# Shaping a nanobody against an ABC transporter ATP-binding protein

The surface covered by this nanobody consists of short helical stretches and adjoining loops on an ABC transporter ATP-binding protein. It mixes acidic, polar and hydrophobic side chains. All structures and binding outcomes here are computed, and none has been measured.

Target: MDYSQSTYWIGGKTGLGFLEAIEKLKEALKTEGFGVLCDVDVQTLLKSKLGLDTSPYQILGTCNPQLSHQALDFEHDLGVLLPCNFIVYQKDEEIWIKAIDPVKMLSVVENPALDPISAQVKKKIEGVFSRIP

Starting nanobody: QVQLVESGGGLVQAGGSLRLSCAASGSDFSRYAIGWYRQAPGKQRDFLAVIGTLGSTAYADSVKGRFTISRDNAKNTAYLQMNSLKVEDTAVYYCAARDTIRGGEIYWGQGTQVTVSS

This is the structural model for those sequences.
């Protein structure tokens, strides 16, 4: 994968097709202990609800139960920021896979006790991306 | 409002052990996540360890395996067991409390000095 990042996401471009990228991402997530809790087909949703023709776009809500339990034990309200979202989309014949940067996400809480957890989640997400061509 | 008082600091030789206590009053201790931080002169305050209301713990890499955080809700007290102390562990150690239900600011104790001699 052609790795890159921004102010709030990490990820990159893949050579896989759109559906193949989603299936590979789900496989890679499982190896790092993430479950997929929700799977939103935005293209189909926008067509269904608004009659709009849009490009393929998927949102995956993911959770590592051990890390989520620890985080909620330190900060009970953290569920307003969870789960950790991944996106897969097609633009200009390119397929992109991106995740929320968990360090940025949890930094809005301004609680340094979350730093070890955010670092661990980010390391696991980097491991997920390392398994995607 | 929770109030925190640290104790148990002092002078210890490198390789030694020390146990810090954080006594809480003025609020329901059981709803707070409790943390330990330290600040050496001229440096910013560093996170060391946290214990949640259900007993989950997390540690900064610099102290993992050497320091252990625990809590006793019946005594409204949290502890930091510090083993294998090094000179670079010399700092003022602070207990901190975060209300896990209402959120808000972190409450700090006054600090206790730990000095590790070679």

Numbering is sequential along each chain and follows no antibody scheme. Initially, the binder's CDR2 loop surrounds target Asp73 and Phe74, CDR3 reaches Glu75, His76 and Asn111, and the framework meets Pro112, Ala113 and Pro116. Each candidate carries mutations in the binder and is compared with the incumbent, the best design so far.

## 1. Gly52Leu and Tyr59Thr

The model's verdict on Gly52Leu with Tyr59Thr, both in CDR2, is greatly impaired binding. In the incumbent, Gly52 grazes target Asp73 and Phe74, and Tyr59 grazes Pro116. The candidate cannot be placed reliably on the target. Leucine may need room that glycine does not, although either mutation could be responsible.

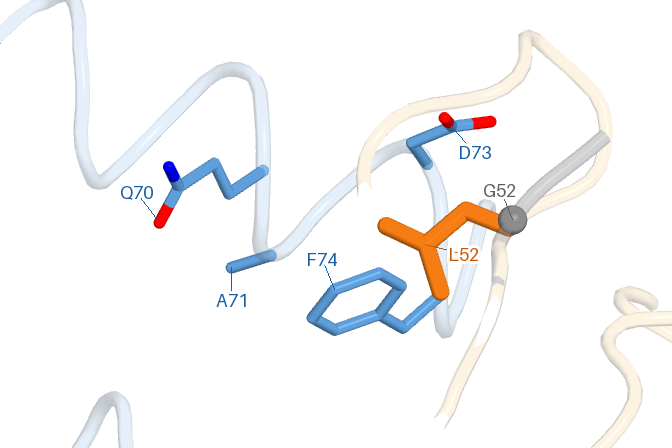
Gly52Leu, laid onto the incumbent's pose near target Asp73 and Phe74, with the old side chain gray, the new one orange and target residues blue. In every panel, a dashed line is a polar contact in that particular model; the discussion ignores those that don't recur across predictions.

## 2. Val50Leu and Thr57Ile

If Val50Leu and Thr57Ile enter CDR2, binding is predicted to weaken sharply. Val50 rests against target Phe74 and Ala113, while Thr57 brushes Gln70 and Phe74. No dependable complex emerges, so it is only a guess that the longer leucine crowds this patch.

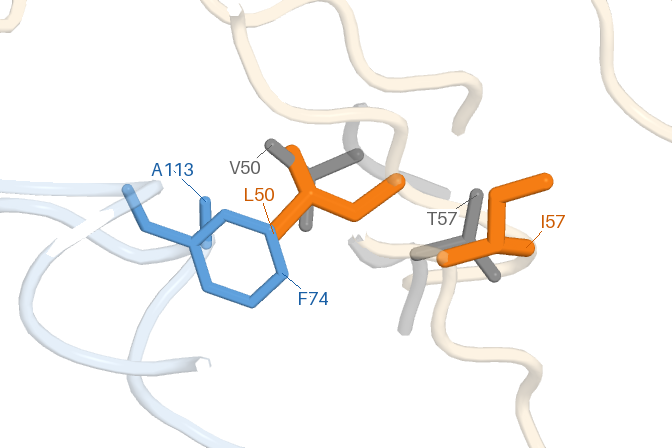
Val50Leu and Thr57Ile beside target Phe74 and Ala113.

## 3. Ala33Leu and Val50Ser

For the Ala33Leu, Val50Ser variant, we would expect binding far weaker than the incumbent's. Ala33 in CDR1 and Val50 both lie against target Phe74, and the new binding arrangement is uncertain. Enlarging one while making the other small and polar may spoil the fit around that ring.

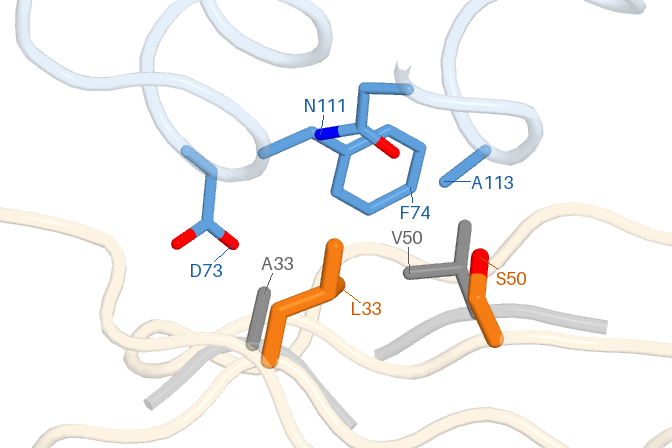
Ala33Leu and Val50Ser near target Phe74 and Ala113.

## 4. Leu54Phe and Arg98Trp

For Leu54Phe with Arg98Trp, predicted binding is much lower. Leu54 contacts target Asp73, and Arg98 in CDR3 forms a salt bridge with Glu75 while leaning on Asn111. The model finds no convincing placement. Tryptophan cannot supply the positive charge, a plausible part of the loss.

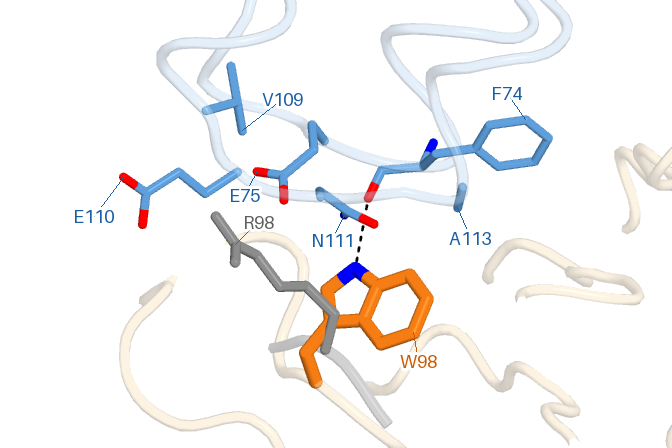
Arg98Trp near target Glu75 and Asn111.

## 5. Thr53Pro, Arg98Ala and Ile101Leu

The model reports impaired binding for Thr53Pro, Arg98Ala and Ile101Leu together. Thr53 hydrogen-bonds to target Asp73 through both backbone and side chain, and Ile101 touches His76. The new contacts are unresolved, but proline has neither a backbone NH nor a hydroxyl, and alanine cannot form the Glu75 salt bridge.

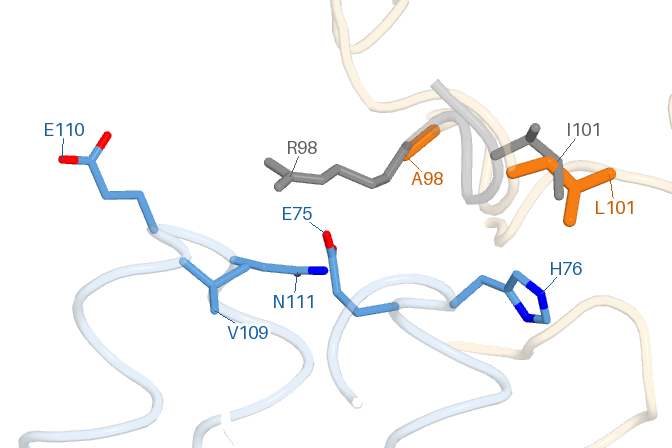
Arg98Ala and Ile101Leu near target Glu75 and His76.

## 6. Ala33Thr, Leu54Ile and Ser56Ala

If Ala33Thr, Leu54Ile and Ser56Ala are introduced, binding is expected to fall steeply. The incumbent's Ser56 hydrogen-bonds to target His69 and Asp73, and alanine lacks its hydroxyl. With no trustworthy complex to inspect, that loss cannot be separated from the added branching beside Phe74 and Asp73.

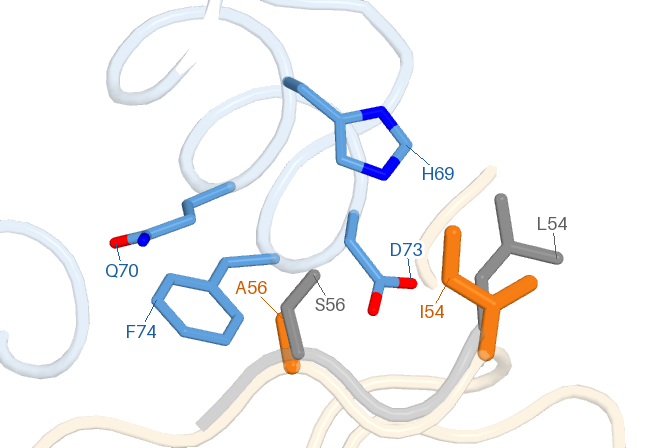
Ser56Ala and Leu54Ile near target His69, Asp73 and Phe74.

## 7. Ser30Arg, Leu54Gln and Arg102His

For the Ser30Arg, Leu54Gln, Arg102His variant, we would expect stronger binding than the incumbent's. Gln54 retains leucine's contacts with target Asp73 and adds a hydrogen bond to His69, suggesting that an amide suits this polar edge. His102 in CDR3 newly grazes Asp77, while Ile101 loosens from His76. Position 30 in CDR1 makes no lasting contact before or after. No single mutation can be credited, and all three pass into the new incumbent.

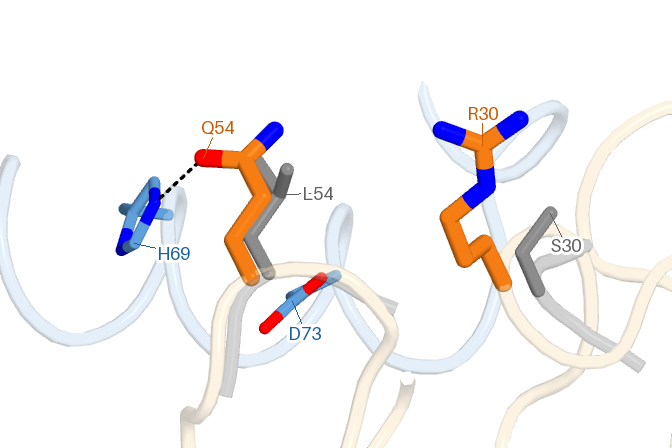
Leu54Gln and Ser30Arg, with target His69 and Asp73.

## 8. Gly55Gln and Tyr59Pro

For Gly55Gln with Tyr59Pro, computed binding is lower. The backbone hydrogen bond from binder position 55 to target Asp73 dwindles to a glancing contact, while position 59 still just reaches Pro116. Glycine may permit a turn that glutamine resists, though proline could also distort CDR2.

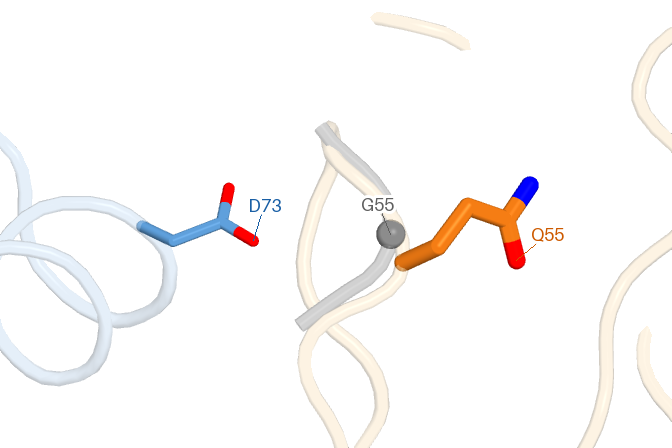
Gly55Gln beside target Asp73.

## 9. Ala33Val, Thr53Phe and Ser56Glu

The modelled result of Ala33Val, Thr53Phe and Ser56Glu is impaired binding. Val33 presses closer to target Phe74, Phe53 reaches His76, and Glu56 hydrogen-bonds to His69. However, both side-chain hydrogen bonds to Asp73 disappear, as does a backbone bond between binder Thr100 and target His76. Replacing two hydroxyls and bringing a negative charge beside Asp73 probably outweighs the gains.

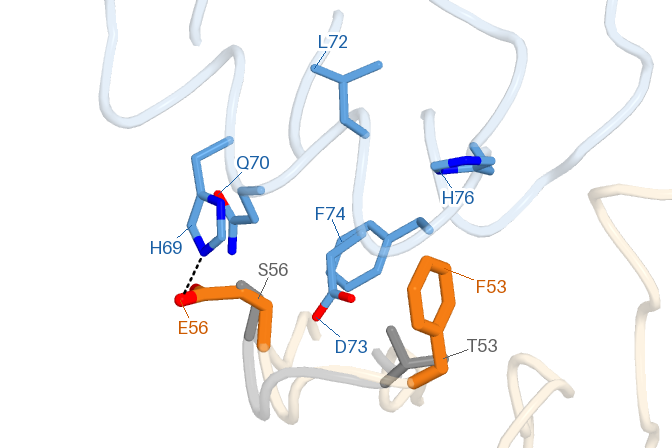
Ser56Glu and Thr53Phe near target His69, Asp73 and His76.

## 10. Tyr59Phe and Arg98Phe

If Tyr59Phe and Arg98Phe are introduced, predicted binding weakens greatly, and the complex is no longer well defined. Tyr59 has only a marginal contact with target Pro116, so losing the charge opposite Glu75 seems the likelier cause.

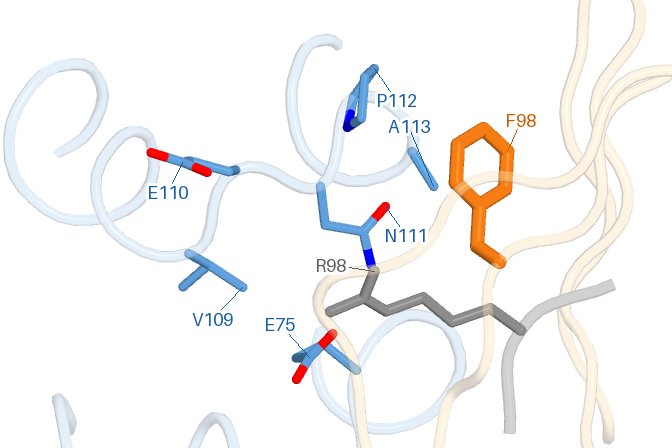
Arg98Phe near target Glu75 and Asn111.

## 11. Val50Thr and Ser56Ile

For the Val50Thr, Ser56Ile variant, we would expect much weaker binding than the incumbent's. Thr50 keeps valine's contacts but puts a hydroxyl against hydrophobic target Phe74 and Ala113. Ile56 adds contact with His69 yet loses serine's side-chain bond to Asp73, and binder Gly55 loses its backbone bond there too. Both mutations plausibly mismatch the polarity of their surroundings.

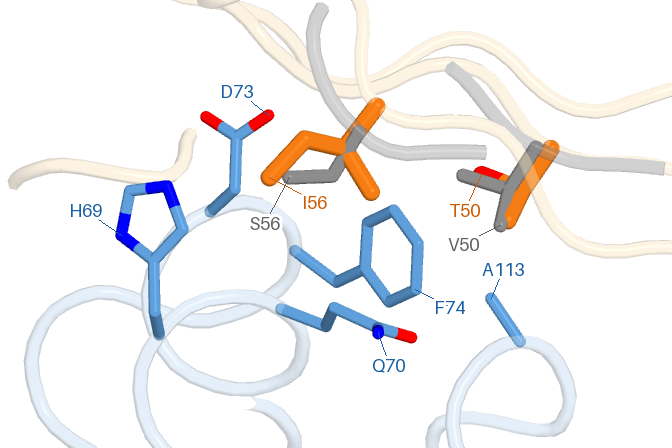
Ser56Ile and Val50Thr near target Asp73, Phe74 and Ala113.

## 12. Ile51Val and Ile106Asn

For Ile51Val with Ile106Asn, predicted binding is higher. Neither isoleucine holds a persistent target contact. Afterward, Val51 in CDR2 only skims target Phe74, Asn106 in CDR3 remains unengaged, and binder Thr100 loses its backbone bond to His76. These contacts do not explain the gain. Both mutations join the incumbent.

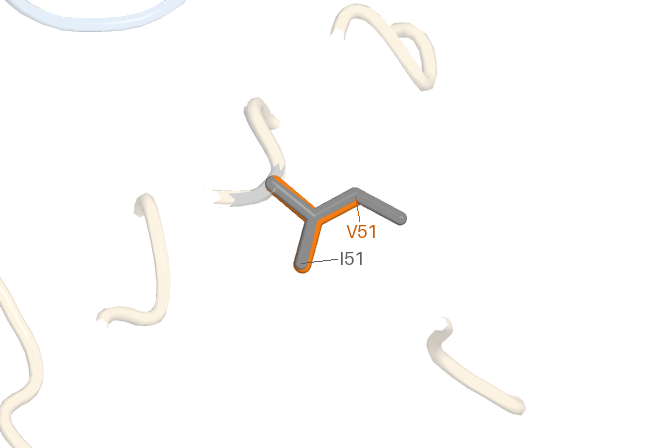
Ile51Val, with no target residue close enough to draw.

## 13. Ser56Arg and Tyr59Trp

The model returns impaired binding for Ser56Arg with Tyr59Trp. Arg56 reaches target His69 but, despite its charge, forms no salt bridge to replace serine's side-chain bond to Asp73. Trp59 remains marginal at Pro116, and binder Thr57 gains a backbone bond to Gln70. A short hydroxyl appears to fit Asp73 better than a long cation.

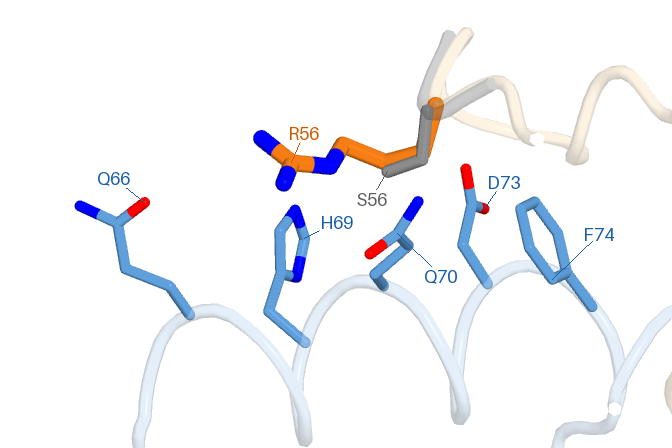
Ser56Arg near target His69, Gln70 and Asp73.

## 14. Asp99Glu and Ile101Val

If Asp99Glu and Ile101Val enter CDR3, binding is predicted to improve. Position 99 stays free of regular target contact, but Val101 settles against His76, which isoleucine only brushes. Binder Thr100 recovers its backbone bond to His76 and meets Phe74, and Thr57 bonds to Gln70, while framework Tyr37 loses contact with Pro112. The smaller valine may let the loop sit closer, although its effect is not isolated. This candidate becomes the incumbent.

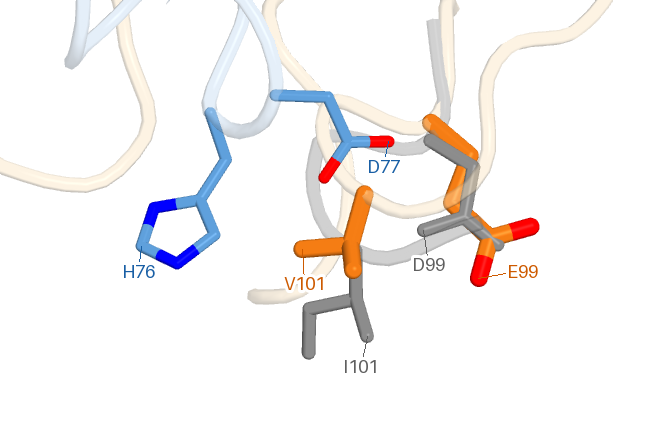
Ile101Val and Asp99Glu, with target His76 and Asp77.

## 15. Ser56Tyr and Arg98Lys

For the Ser56Tyr, Arg98Lys variant, we would expect weaker binding than the incumbent's. Lys98 preserves the salt bridge to target Glu75 and the contact with Asn111. Tyr56 hydrogen-bonds to His69 but gives up the side-chain bond to Asp73, and binder Thr57 releases Gln70. The contacts point toward position 56 without clearing lysine.

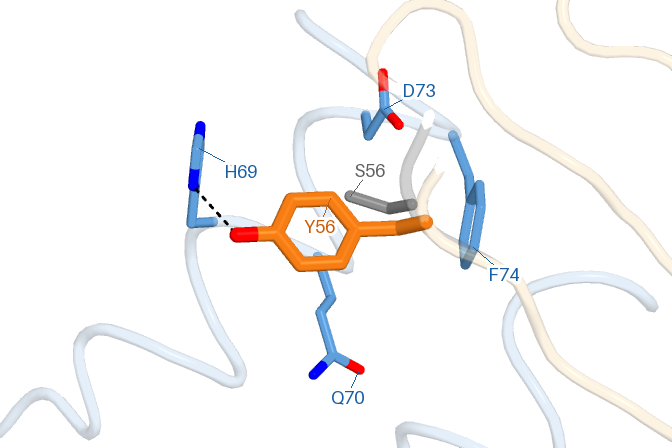
Ser56Tyr near target His69, Gln70 and Asp73.

## 16. Ala58Phe and Gly103Ser

For Ala58Phe with Gly103Ser, modelled binding is lower. Phe58 in CDR2 keeps alanine's contacts with target Phe74 and Pro116 and adds Gln70, Ile117 and Gln120. Ser103 in CDR3 grazes Glu75 as well as Asp77, and binder Tyr37 regains Pro112. The broader contact leaves the decline unexplained.

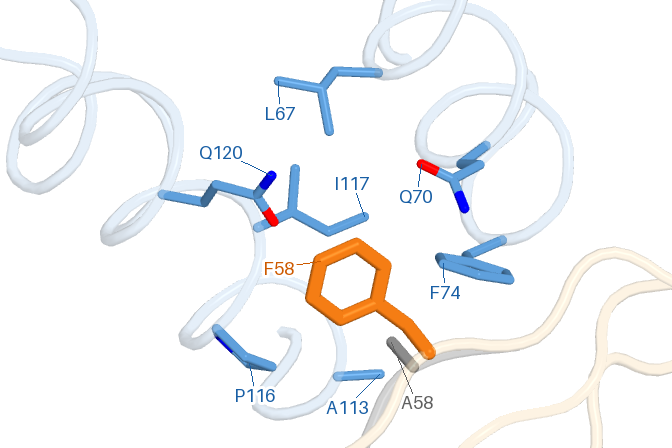
Ala58Phe among target Gln70, Phe74, Pro116, Ile117 and Gln120.

## The resulting design

Candidate 14 is the best overall, with a confidently modelled interface and predicted binding far better than at the start. It carries Ser30Arg, Ile51Val, Leu54Gln, Asp99Glu, Ile101Val, Arg102His and Ile106Asn.

Final nanobody: QVQLVESGGGLVQAGGSLRLSCAASGSDFRRYAIGWYRQAPGKQRDFLAVVGTQGSTAYADSVKGRFTISRDNAKNTAYLQMNSLKVEDTAVYYCAARETVHGGENYWGQGTQVTVSS

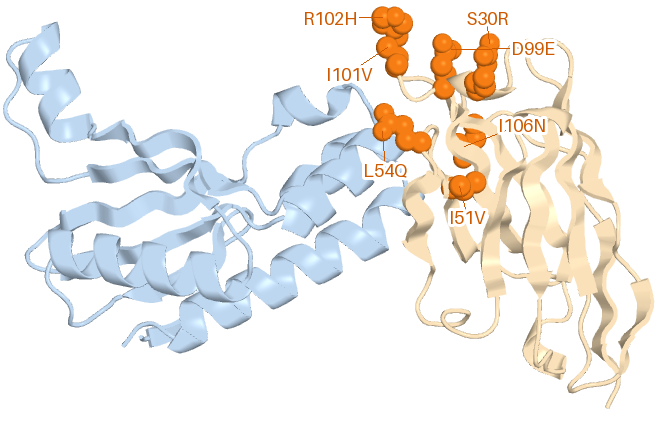
The final complex, with the target pale blue, the binder pale orange and side chains that differ from the start as orange spheres.

## What the predictions favor

Because mutations always come in groups, preferences at single positions are inferences. The predictions favor surrounding target Asp73 with hydrogen-bond donors: the backbone of binder residues 53 to 56 and the small hydroxyls of Thr53 and Ser56. Glycine suits position 55, and glutamine suits 54.

The target's hydrophobic patch of Phe74, Pro112, Ala113 and Pro116 pairs with compact, nonpolar Val50 and Ala58 and with framework Phe47. Target Glu75 calls for a positive charge at binder position 98, preferably arginine. Binder Thr100 and Val101 fit against target His76, while backbone bonds from Thr57 to Gln70 and His102 to Asp77 complete the edges.

The changes to avoid are replacing Ser56 or Thr53, neutralizing position 98, making position 50 polar, and adding bulk at 33, 50, 52, 55 or 58. Every candidate that does so is predicted to bind more weakly, even when it touches more of the target.